# Designing a minibinder for an IS66 family transposase

The target is an IS66 family transposase from Enterobacteriaceae.

Target sequence: MAETLGEQYDPVLPSALRQSSARKPLPASLPRETRVIRPEEECCPACGGELSSLGCDVSEQLELISSAFKVIETQRPKLACCRCDHIVQAPVPSKPIARSYAGAGLLAHVVTGKYADHLPLYRQSEIYRRQGVELSRATLGRWTGAVAELLEPLYDVLRQYVLMPGKVHADDIPVPVQEPGSGKTRTARLWVYVRDDRNAGSQMPPAVWFAYSPDRKGIHPQNHLAGYSGVLQADAYGGYRALYESGRITEAACMAHARRKNPRCACKSAHRHHHGSPAAYR

Starting binder sequence: MSEEEIIEEIRKFKDPRELLAFLLKLALEEWDEIRNINLKSLKKFRKNPPSPRYIIKFLSFVSVVIVFIFSDFDDDELSDLIDDYFDYLKR

Here is the predicted structure of the unmutated complex.
């Protein structure tokens, strides 16, 4: 219930004894809600005289405003011609996900929460329920899958951007994955393909393209790099041999001995116990 | 929304997470156009790369999102490693 706050019980402490400069002002860009707390007295309690303003003590609190749901209702009136049976109606607007009531903002929030903020879908479901909206983990799961399918064209275009003719650095990272129902762990692979032409004087933005495979078989980079012609800088992984033998792809020497003081070189990261990140990662 | 308007909105964000949410929302609202995006659209960035740098960062995040969804794994160490690649790209 309502709690007694120390601020309202601190009137016996003279304000001259407080340090008011210990804190920076709260950001001016944030919206303000002003509360004015006036004395109950309308006249001087000592003499009954008129009271006049002597200024104001101001304090600030930072408060969190909760996000909220809204319902977007789309009405599509049907209109009929009075002279014939013709009916007109606006077409159904396209949706991000067919047969779904999720708005784009909600979908972005769910995906960003899970994959950028590490908020599992079961926990998101509980949070939304406390806000009065029932969204099952299964529903949220279906939405994330559908978002991924919608974004596949962007994924494919990014692949093409990274794999334009030139120089690409490739890396593969072991990822332990638990098999459902067995308790066993498999080693999947995260493949990383980096385009960075800044050292060649290009103004093209650098980019990275990620791909997943359930194992480390050479067929996976063969598929990823299908159609690529140029230099490939990667570790000494035998699965690349067919790519180098194709005549489209030239194997680059690893620049490990140039000893960039930068362990983030993708080639160097791949060369170290790849399952564990380099010590700088930790 | 025009390219110039998108760039102006992108400049308002100070938090990369909010930028990601904005770009995801924009992509989801324009999904018919997404189906038709091709390499020619991205070659526009090649000719004037400094202006659209945030779009390339967004596409790289799309790659991460797709991998995590299809891989069905949840690994904080892997997320940190991916962030290291994005930090490298900034330099």
């Amino acid at each position: 219930m309502a709690e007694t706050l120390g601020e309202q019980y601190d009137p016996v402490l003279p304000s001259a004894l407080r340090q008011s400069s210990a804190r920076k002002p709260l950001p001016a860009s944030l919206p303000r809600e002003t509360r004015v707390i006036r004395p109950e007295e309308e006249c001087c309690p000592a003499c009954g005289g008129e009271l006049s303003s002597l200024g104001c003590d101001v304090s600030e609190q930072l408060e969190l405003i909760s996000s909220a749901f809204k319902v977007i209702e789309t009405q599509r009136p049907k209109l009929a011609c009075c002279r014939c049976d013709h009916i007109v109606q606006a077409p159904v607007p396209s949706k991000p996900i067919a047969r779904s009531y999720a708005g784009a903002g909600l979908l972005a929030h769910v995906v960003t929460g899970k994959y950028a903020d590490h908020l599992p879908l079961y926990r998101q479901s509980e949070i939304y329920r406390r806000q009065g909206v029932e969204l099952s983990r299964a529903t949220l799961g279906r939405w994330t899958g559908a978002v991924a399918e919608l974004l596949e064209p962007l994924y494919d275009v990014l692949r093409q951007y990274v794999l334009m003719p030139g120089k690409v650095h490739a890396d593969d990272i072991p990822v332990p994955v638990q098999e459902p129902g067995s308790g066993k762990t498999r080693t999947a692979r995260l493949w990383v393909y980096v385009r960075d032409d800044r050292n060649a004087g290009s103004q093209m933005p650098p980019a990275v393209w990620f791909a997943y495979s359930p194992d480390r078989k050479g067929i996976h980079p063969q598929n990823h790099l299908a159609g690529y012609s140029g230099v490939l800088q990667a570790d000494a992984y035998g699965g690349y041999r067919a790519l180098y033998e194709s005549g489209r792809i030239t194997e680059a020497a690893c620049m490990a001995h140039a000893r960039r003081k930068n362990p983030r070189c993708a080639c160097k990261s791949a060369h170290r116990h790849h399952h564990g990140s380099p010590a700088a990662y930790r | 929304m025009s390219e110039e308007e998108i760039i102006e909105e992108i400049r308002k964000f100070k938090d990369p997470r909010e930028l990601l949410a904005f770009l995801l929302k924009l992509a989801l609202e324009e999904w018919d156009e997404i189906r038709n995006i091709n390499l020619k659209s991205l070659k526009k960035f090649r000719k004037n790369p400094p202006s659209p740098r945030y779009i390339i960062k967004f596409l790289s995040f799309v790659s991460v999102v797709i991998v995590f969804i299809f891989s069905d794994f949840d690994d904080d160490e892997l997320s940190d490693l991916i962030d290291d690649y994005f930090d490298y790209l900034k330099r």

All structures and binding outcomes described here are computer predictions, not measurements.

## Helices and loops across the binder

The first variant combines I37S in the binder's third helix, Y85F in its fifth and R91K at its C-terminus. The starting design cannot be placed reliably on the target, so the old residues have no assignable partners. The prediction is essentially unchanged, and placement stays uncertain.

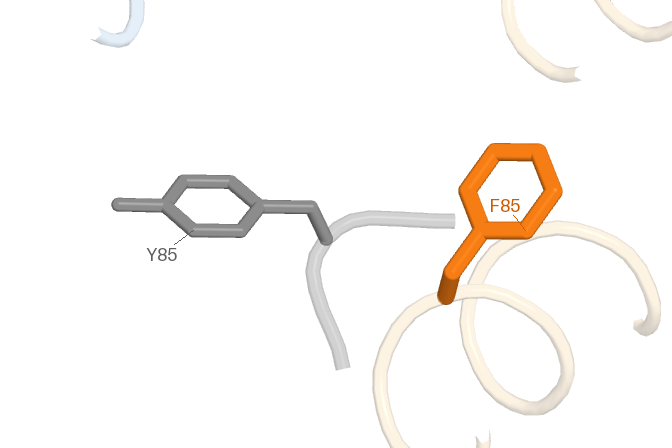
Y85F, with the old binder overlaid on the new pose (old side chain gray, new orange); target residues, blue in these close-ups, are too distant to appear. These views use one predicted model apiece and draw its polar contacts as dashes; the text counts only contacts that most of the models share.

Next come L39I in the third helix, L59H in the fourth and F73Y in a loop, again at positions without known partners. This variant is predicted to bind no better, and still has no settled position.

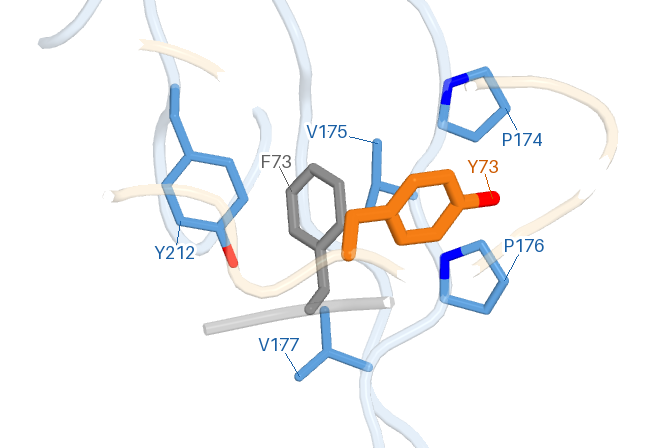
F73Y with target Val175, Val177 and Tyr212.

Another variant of the starting design pairs R46E, a charge reversal in a loop, with V62A and V67M in the fourth helix. It comes out level in the prediction, with no trustworthy contacts to interpret.

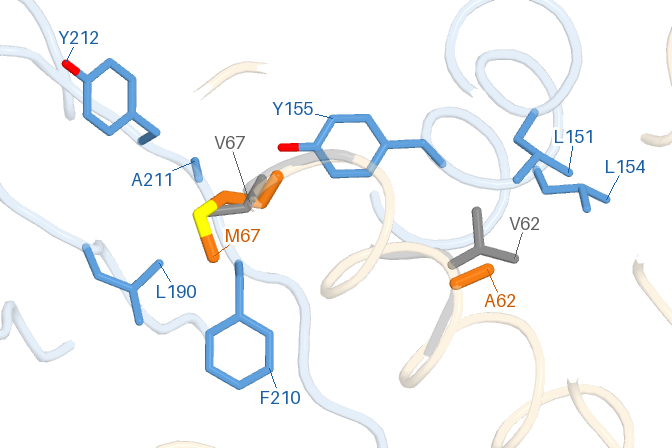
V67M and V62A with target Leu151, Tyr155 and Phe210.

## The fourth helix and its surroundings

S60H and I69L alter the fourth helix, while R91N changes the C-terminus; none of the old residues has a defined contact. The variant is predicted to bind better and becomes the parent sequence.

The binder now has a definite position. Its His60 rests against target Leu158, Ala207 and Val208 and hydrogen-bonds to the Val208 backbone. Binder Leu69 covers target Gly145 and Ala148, and Asn91 makes a backbone hydrogen bond with target Arg198. Histidine offers both a flat ring and polar nitrogens, which may suit its site, but credit cannot be divided among the mutations.

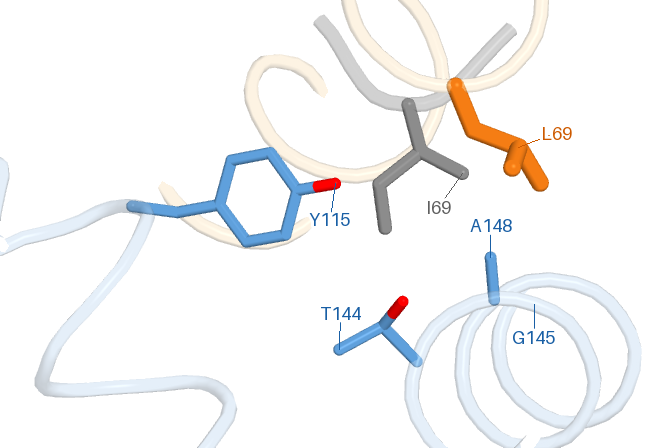
I69L with target Tyr115, Thr144, Gly145 and Ala148.

F58Y adds a hydroxyl to binder Phe58, which lies against target Leu154. It comes out behind in the prediction, and the binder's placement becomes unreliable. A hydroxyl in oily surroundings may give up water without finding another hydrogen-bond partner.

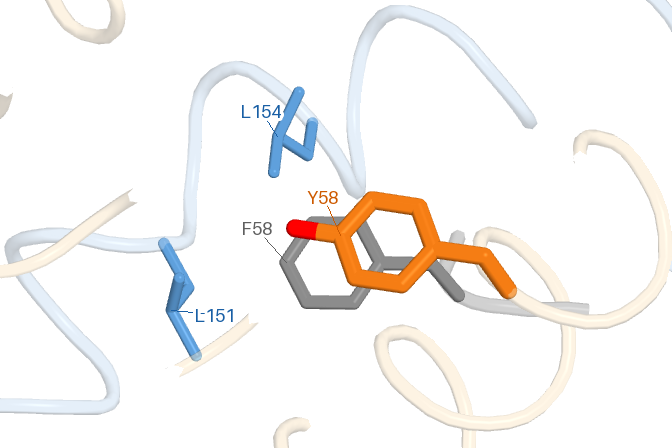
F58Y with target Leu151 and Leu154.

S63N, V64P and I82F are tested together. Binder Ser63 contacts target Tyr155, Val64 grazes Tyr115, and Ile82, in the fifth helix, meets Leu190 and Phe210. The combination is predicted to be harmful and leaves no dependable pose. Proline could disrupt the helix, though either of the enlarged side chains might also crowd the interface.

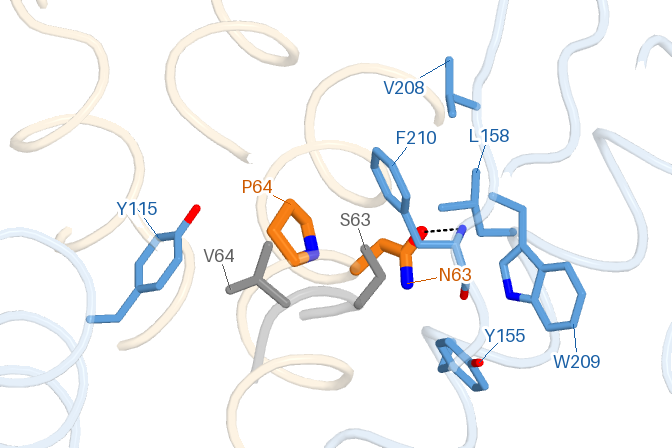
S63N and V64P with target Tyr115, Tyr155 and Phe210.

The next variant carries L59Q, V65Q and F68L. In the parent sequence, Leu59 touches target Leu154 and Leu158, Val65 touches Val111 and Tyr115, and Phe68 also meets Tyr115. Predicted binding is far worse, and the docking is no longer credible. Polar glutamines on a hydrophobic face are a plausible cause, as is the loss of the ring at 68.

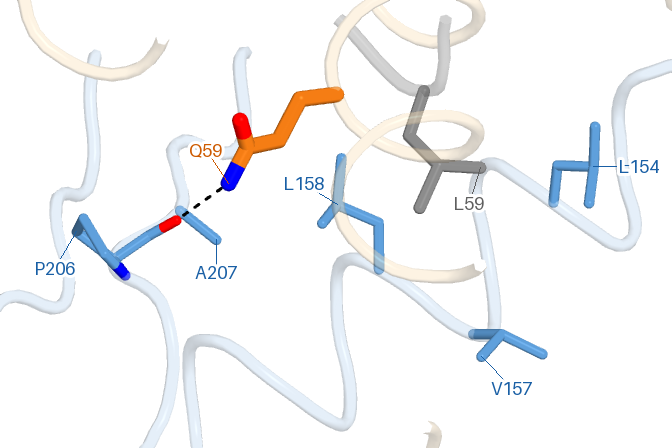
L59Q with target Leu154, Val157 and Leu158.

L59V, H60W and F61E change consecutive binder residues. Leu59 and His60 share target Leu158, His60 bonds to the Val208 backbone, and Phe61 lies across target Val111, Thr112, Tyr115 and Ala116. The variant falls behind in the prediction and lacks a clear binding mode. Valine has less reach, tryptophan may be too bulky, and glutamate puts charge on a largely nonpolar patch; any could be responsible.

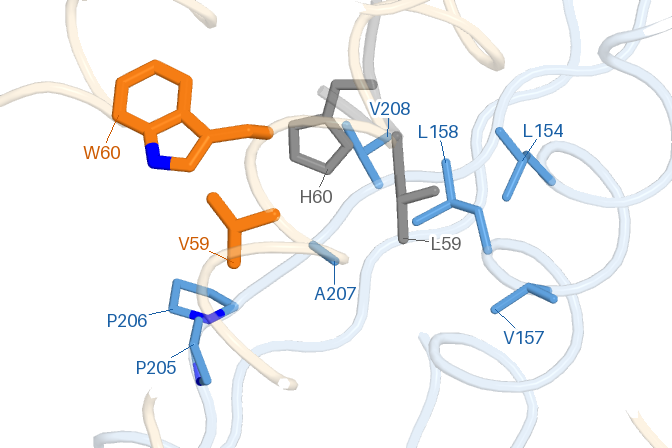
H60W and L59V, overlaid on the earlier design's pose, with target Leu154, Leu158 and Val208.

## The third helix

N38L replaces a binder asparagine that only skims target Val157. This variant is predicted to bind far better and takes over as the parent sequence.

Leu38 itself only brushes target Leu154 and Val157, but the pose shifts. Binder Leu20 gains target Ala108, Val111 and Leu151, while Leu24 gives up Val111 and Leu151 and Arg17 leaves target Asp117. Leucine favors helices and suits nonpolar neighbors better than asparagine does, so it may help by reseating the binder more than through its own contacts.

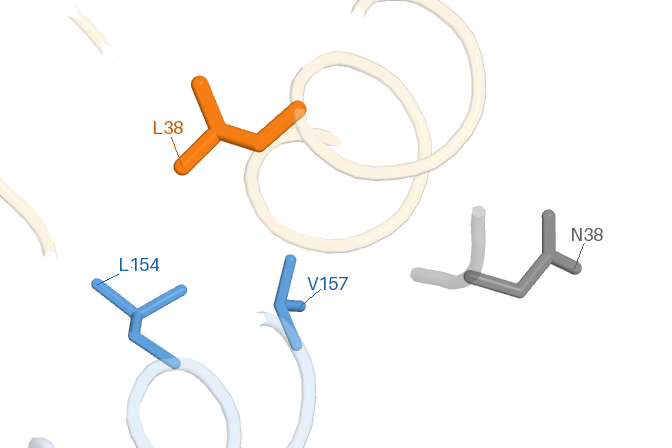
N38L, with the old binder overlaid on the new pose, beside target Leu154 and Val157.

## The Tyr115 patch and the target's strands

F68H exchanges the binder ring lying against target Tyr115 for a more polar one. It is predicted to be harmless, without clear benefit, and is not kept. His68 still meets Tyr115, suggesting that either ring serves. Contacts gained elsewhere, including a salt bridge from binder Asp75 to target Lys114, bring no evident advantage.

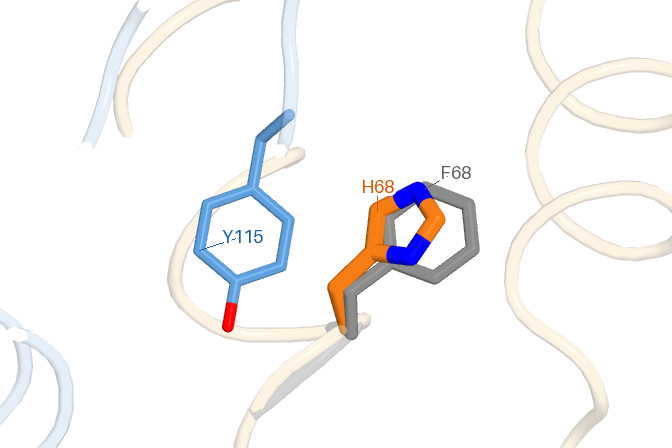
F68H with target Tyr115.

D84E lengthens a fifth-helix residue that has no consistent partner on the target. The prediction hardly moves, so the parent sequence stands. Glu84 reaches target Pro278, and binder Tyr85 and Tyr88 touch Pro278 and Ala279, respectively. These contacts near the target's C-terminus appear to add little.

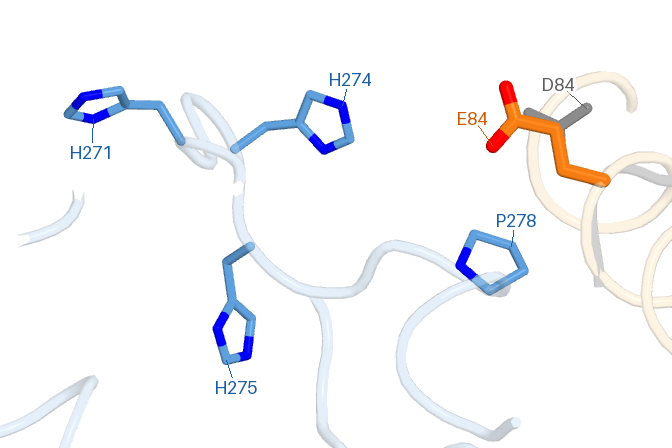
D84E with target His274, His275 and Pro278.

L81N alters the same helix, where binder Leu81 sits against target Ile173 and His275. The variant comes out far behind in the prediction.

Asn81 retains only Ile173. Binder Tyr85 and Tyr88 gain hydrogen bonds to target Asp171 and Asp196, but binder Leu20, Val62 and Ile66 lose target Val111, Tyr155 and Ala148, respectively. A polar amide probably fits poorly against this hydrophobic strand, loosening distant packing in a way the new hydrogen bonds do not offset.

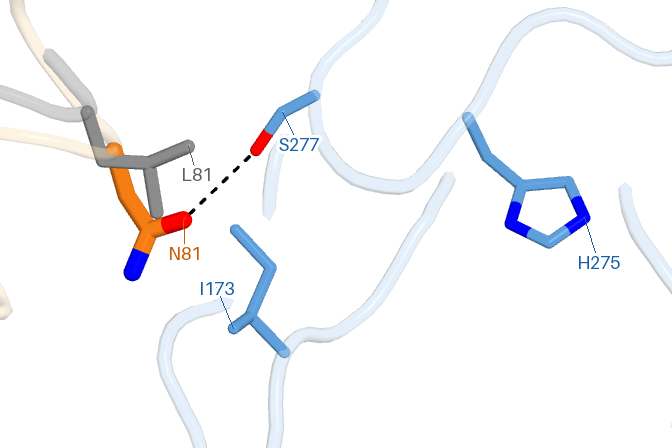
L81N with target Ile173, His275 and Ser277.

L28E, V65I and D76E follow. Binder Leu28 lightly touches target Ser94 and Leu150, Val65 meets Val111, Tyr115 and Ala148, and Asp76 has no regular partner. Together they are predicted to be neutral and are not carried forward. Neither glutamate holds a contact, while Ile65 keeps Val111 and Tyr115 and trades Ala148 for Leu151. Preserving a hydrophobic side chain at 65 may explain the tolerance.

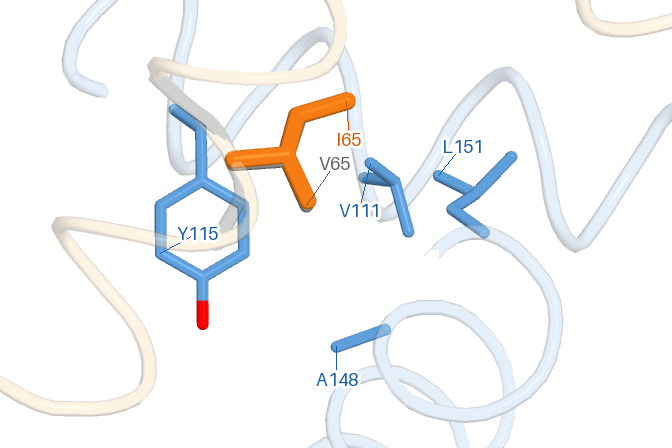
V65I with target Val111, Tyr115, Ala148 and Leu151.

A27S and D72P, both in loops, are combined with F68H. Binder Ala27 grazes target Ser94, Phe68 meets Tyr115, and Asp72 has no lasting contact. The variant comes out ahead in the prediction, and these mutations are retained.

Ser27 and His68 keep their predecessors' partners, whereas Pro72 now nestles against target Val177 and Tyr212. Nearby, binder Phe70 gains target Ala148, and Phe73 gains Val177 and Ala188. Proline may stiffen the loop while supplying a nonpolar surface. F68H alone made little difference, so D72P is a plausible contributor, but it is never tested separately.

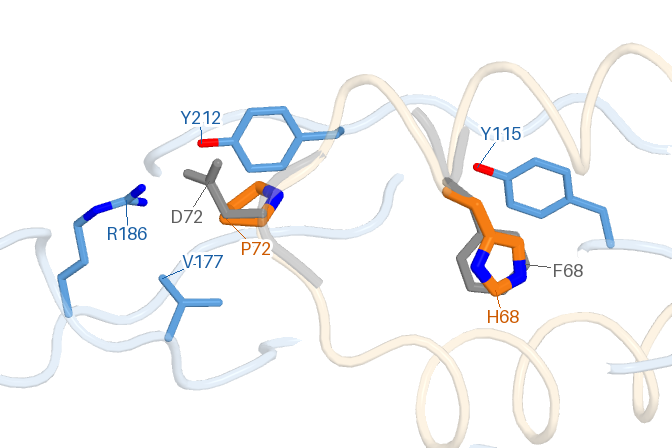
D72P and F68H with target Tyr115, Val177 and Tyr212.

## What the target wants from a binder

The best design carries A27S, N38L, S60H, F68H, I69L, D72P and R91N, and is predicted to bind far better than the starting design.

Final sequence: MSEEEIIEEIRKFKDPRELLAFLLKLSLEEWDEIRNILLKSLKKFRKNPPSPRYIIKFLHFVSVVIVHLFSPFDDDELSDLIDDYFDYLKN

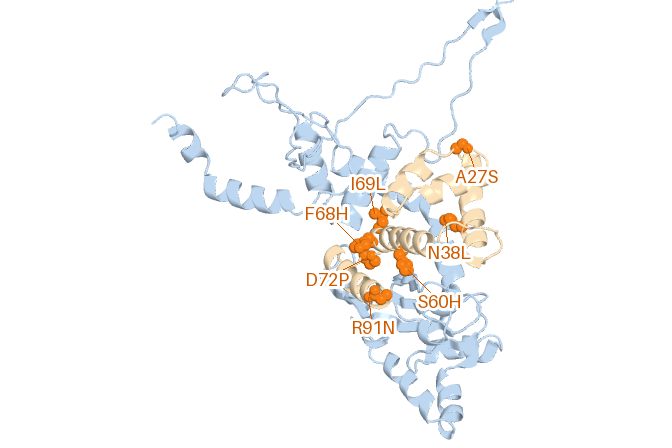
The final complex, with the target pale blue, the binder pale orange and side chains that differ from the start as orange spheres.

The predictions favor broad hydrophobic coverage of the target's helices. Binder Leu20, Phe61 and Val65 cover the region around target Val111 and Tyr115, with phenylalanine or histidine acceptable at 68. Binder Trp31, Leu38, Leu59, Val62 and Ile66 line the helix bearing target Leu151, Leu154 and Leu158.

On the target's strands, the favored design places Pro72 and Phe73 against Val177 and Tyr212, Leu81 against Ile173, and Ile82 and Tyr85 against Phe210. Polar links complement this packing: His60 bonds to the target's Val208 backbone, and binder Arg35 and Asp75 pair with target Asp156 and Lys114.

Single mutations give the firmest guidance, favoring leucine over asparagine at binder positions 38 and 81, and phenylalanine over tyrosine at 58. With less certainty, the combined variants argue against polar or charged side chains at 59, 61 and 65, and against proline within the fourth helix.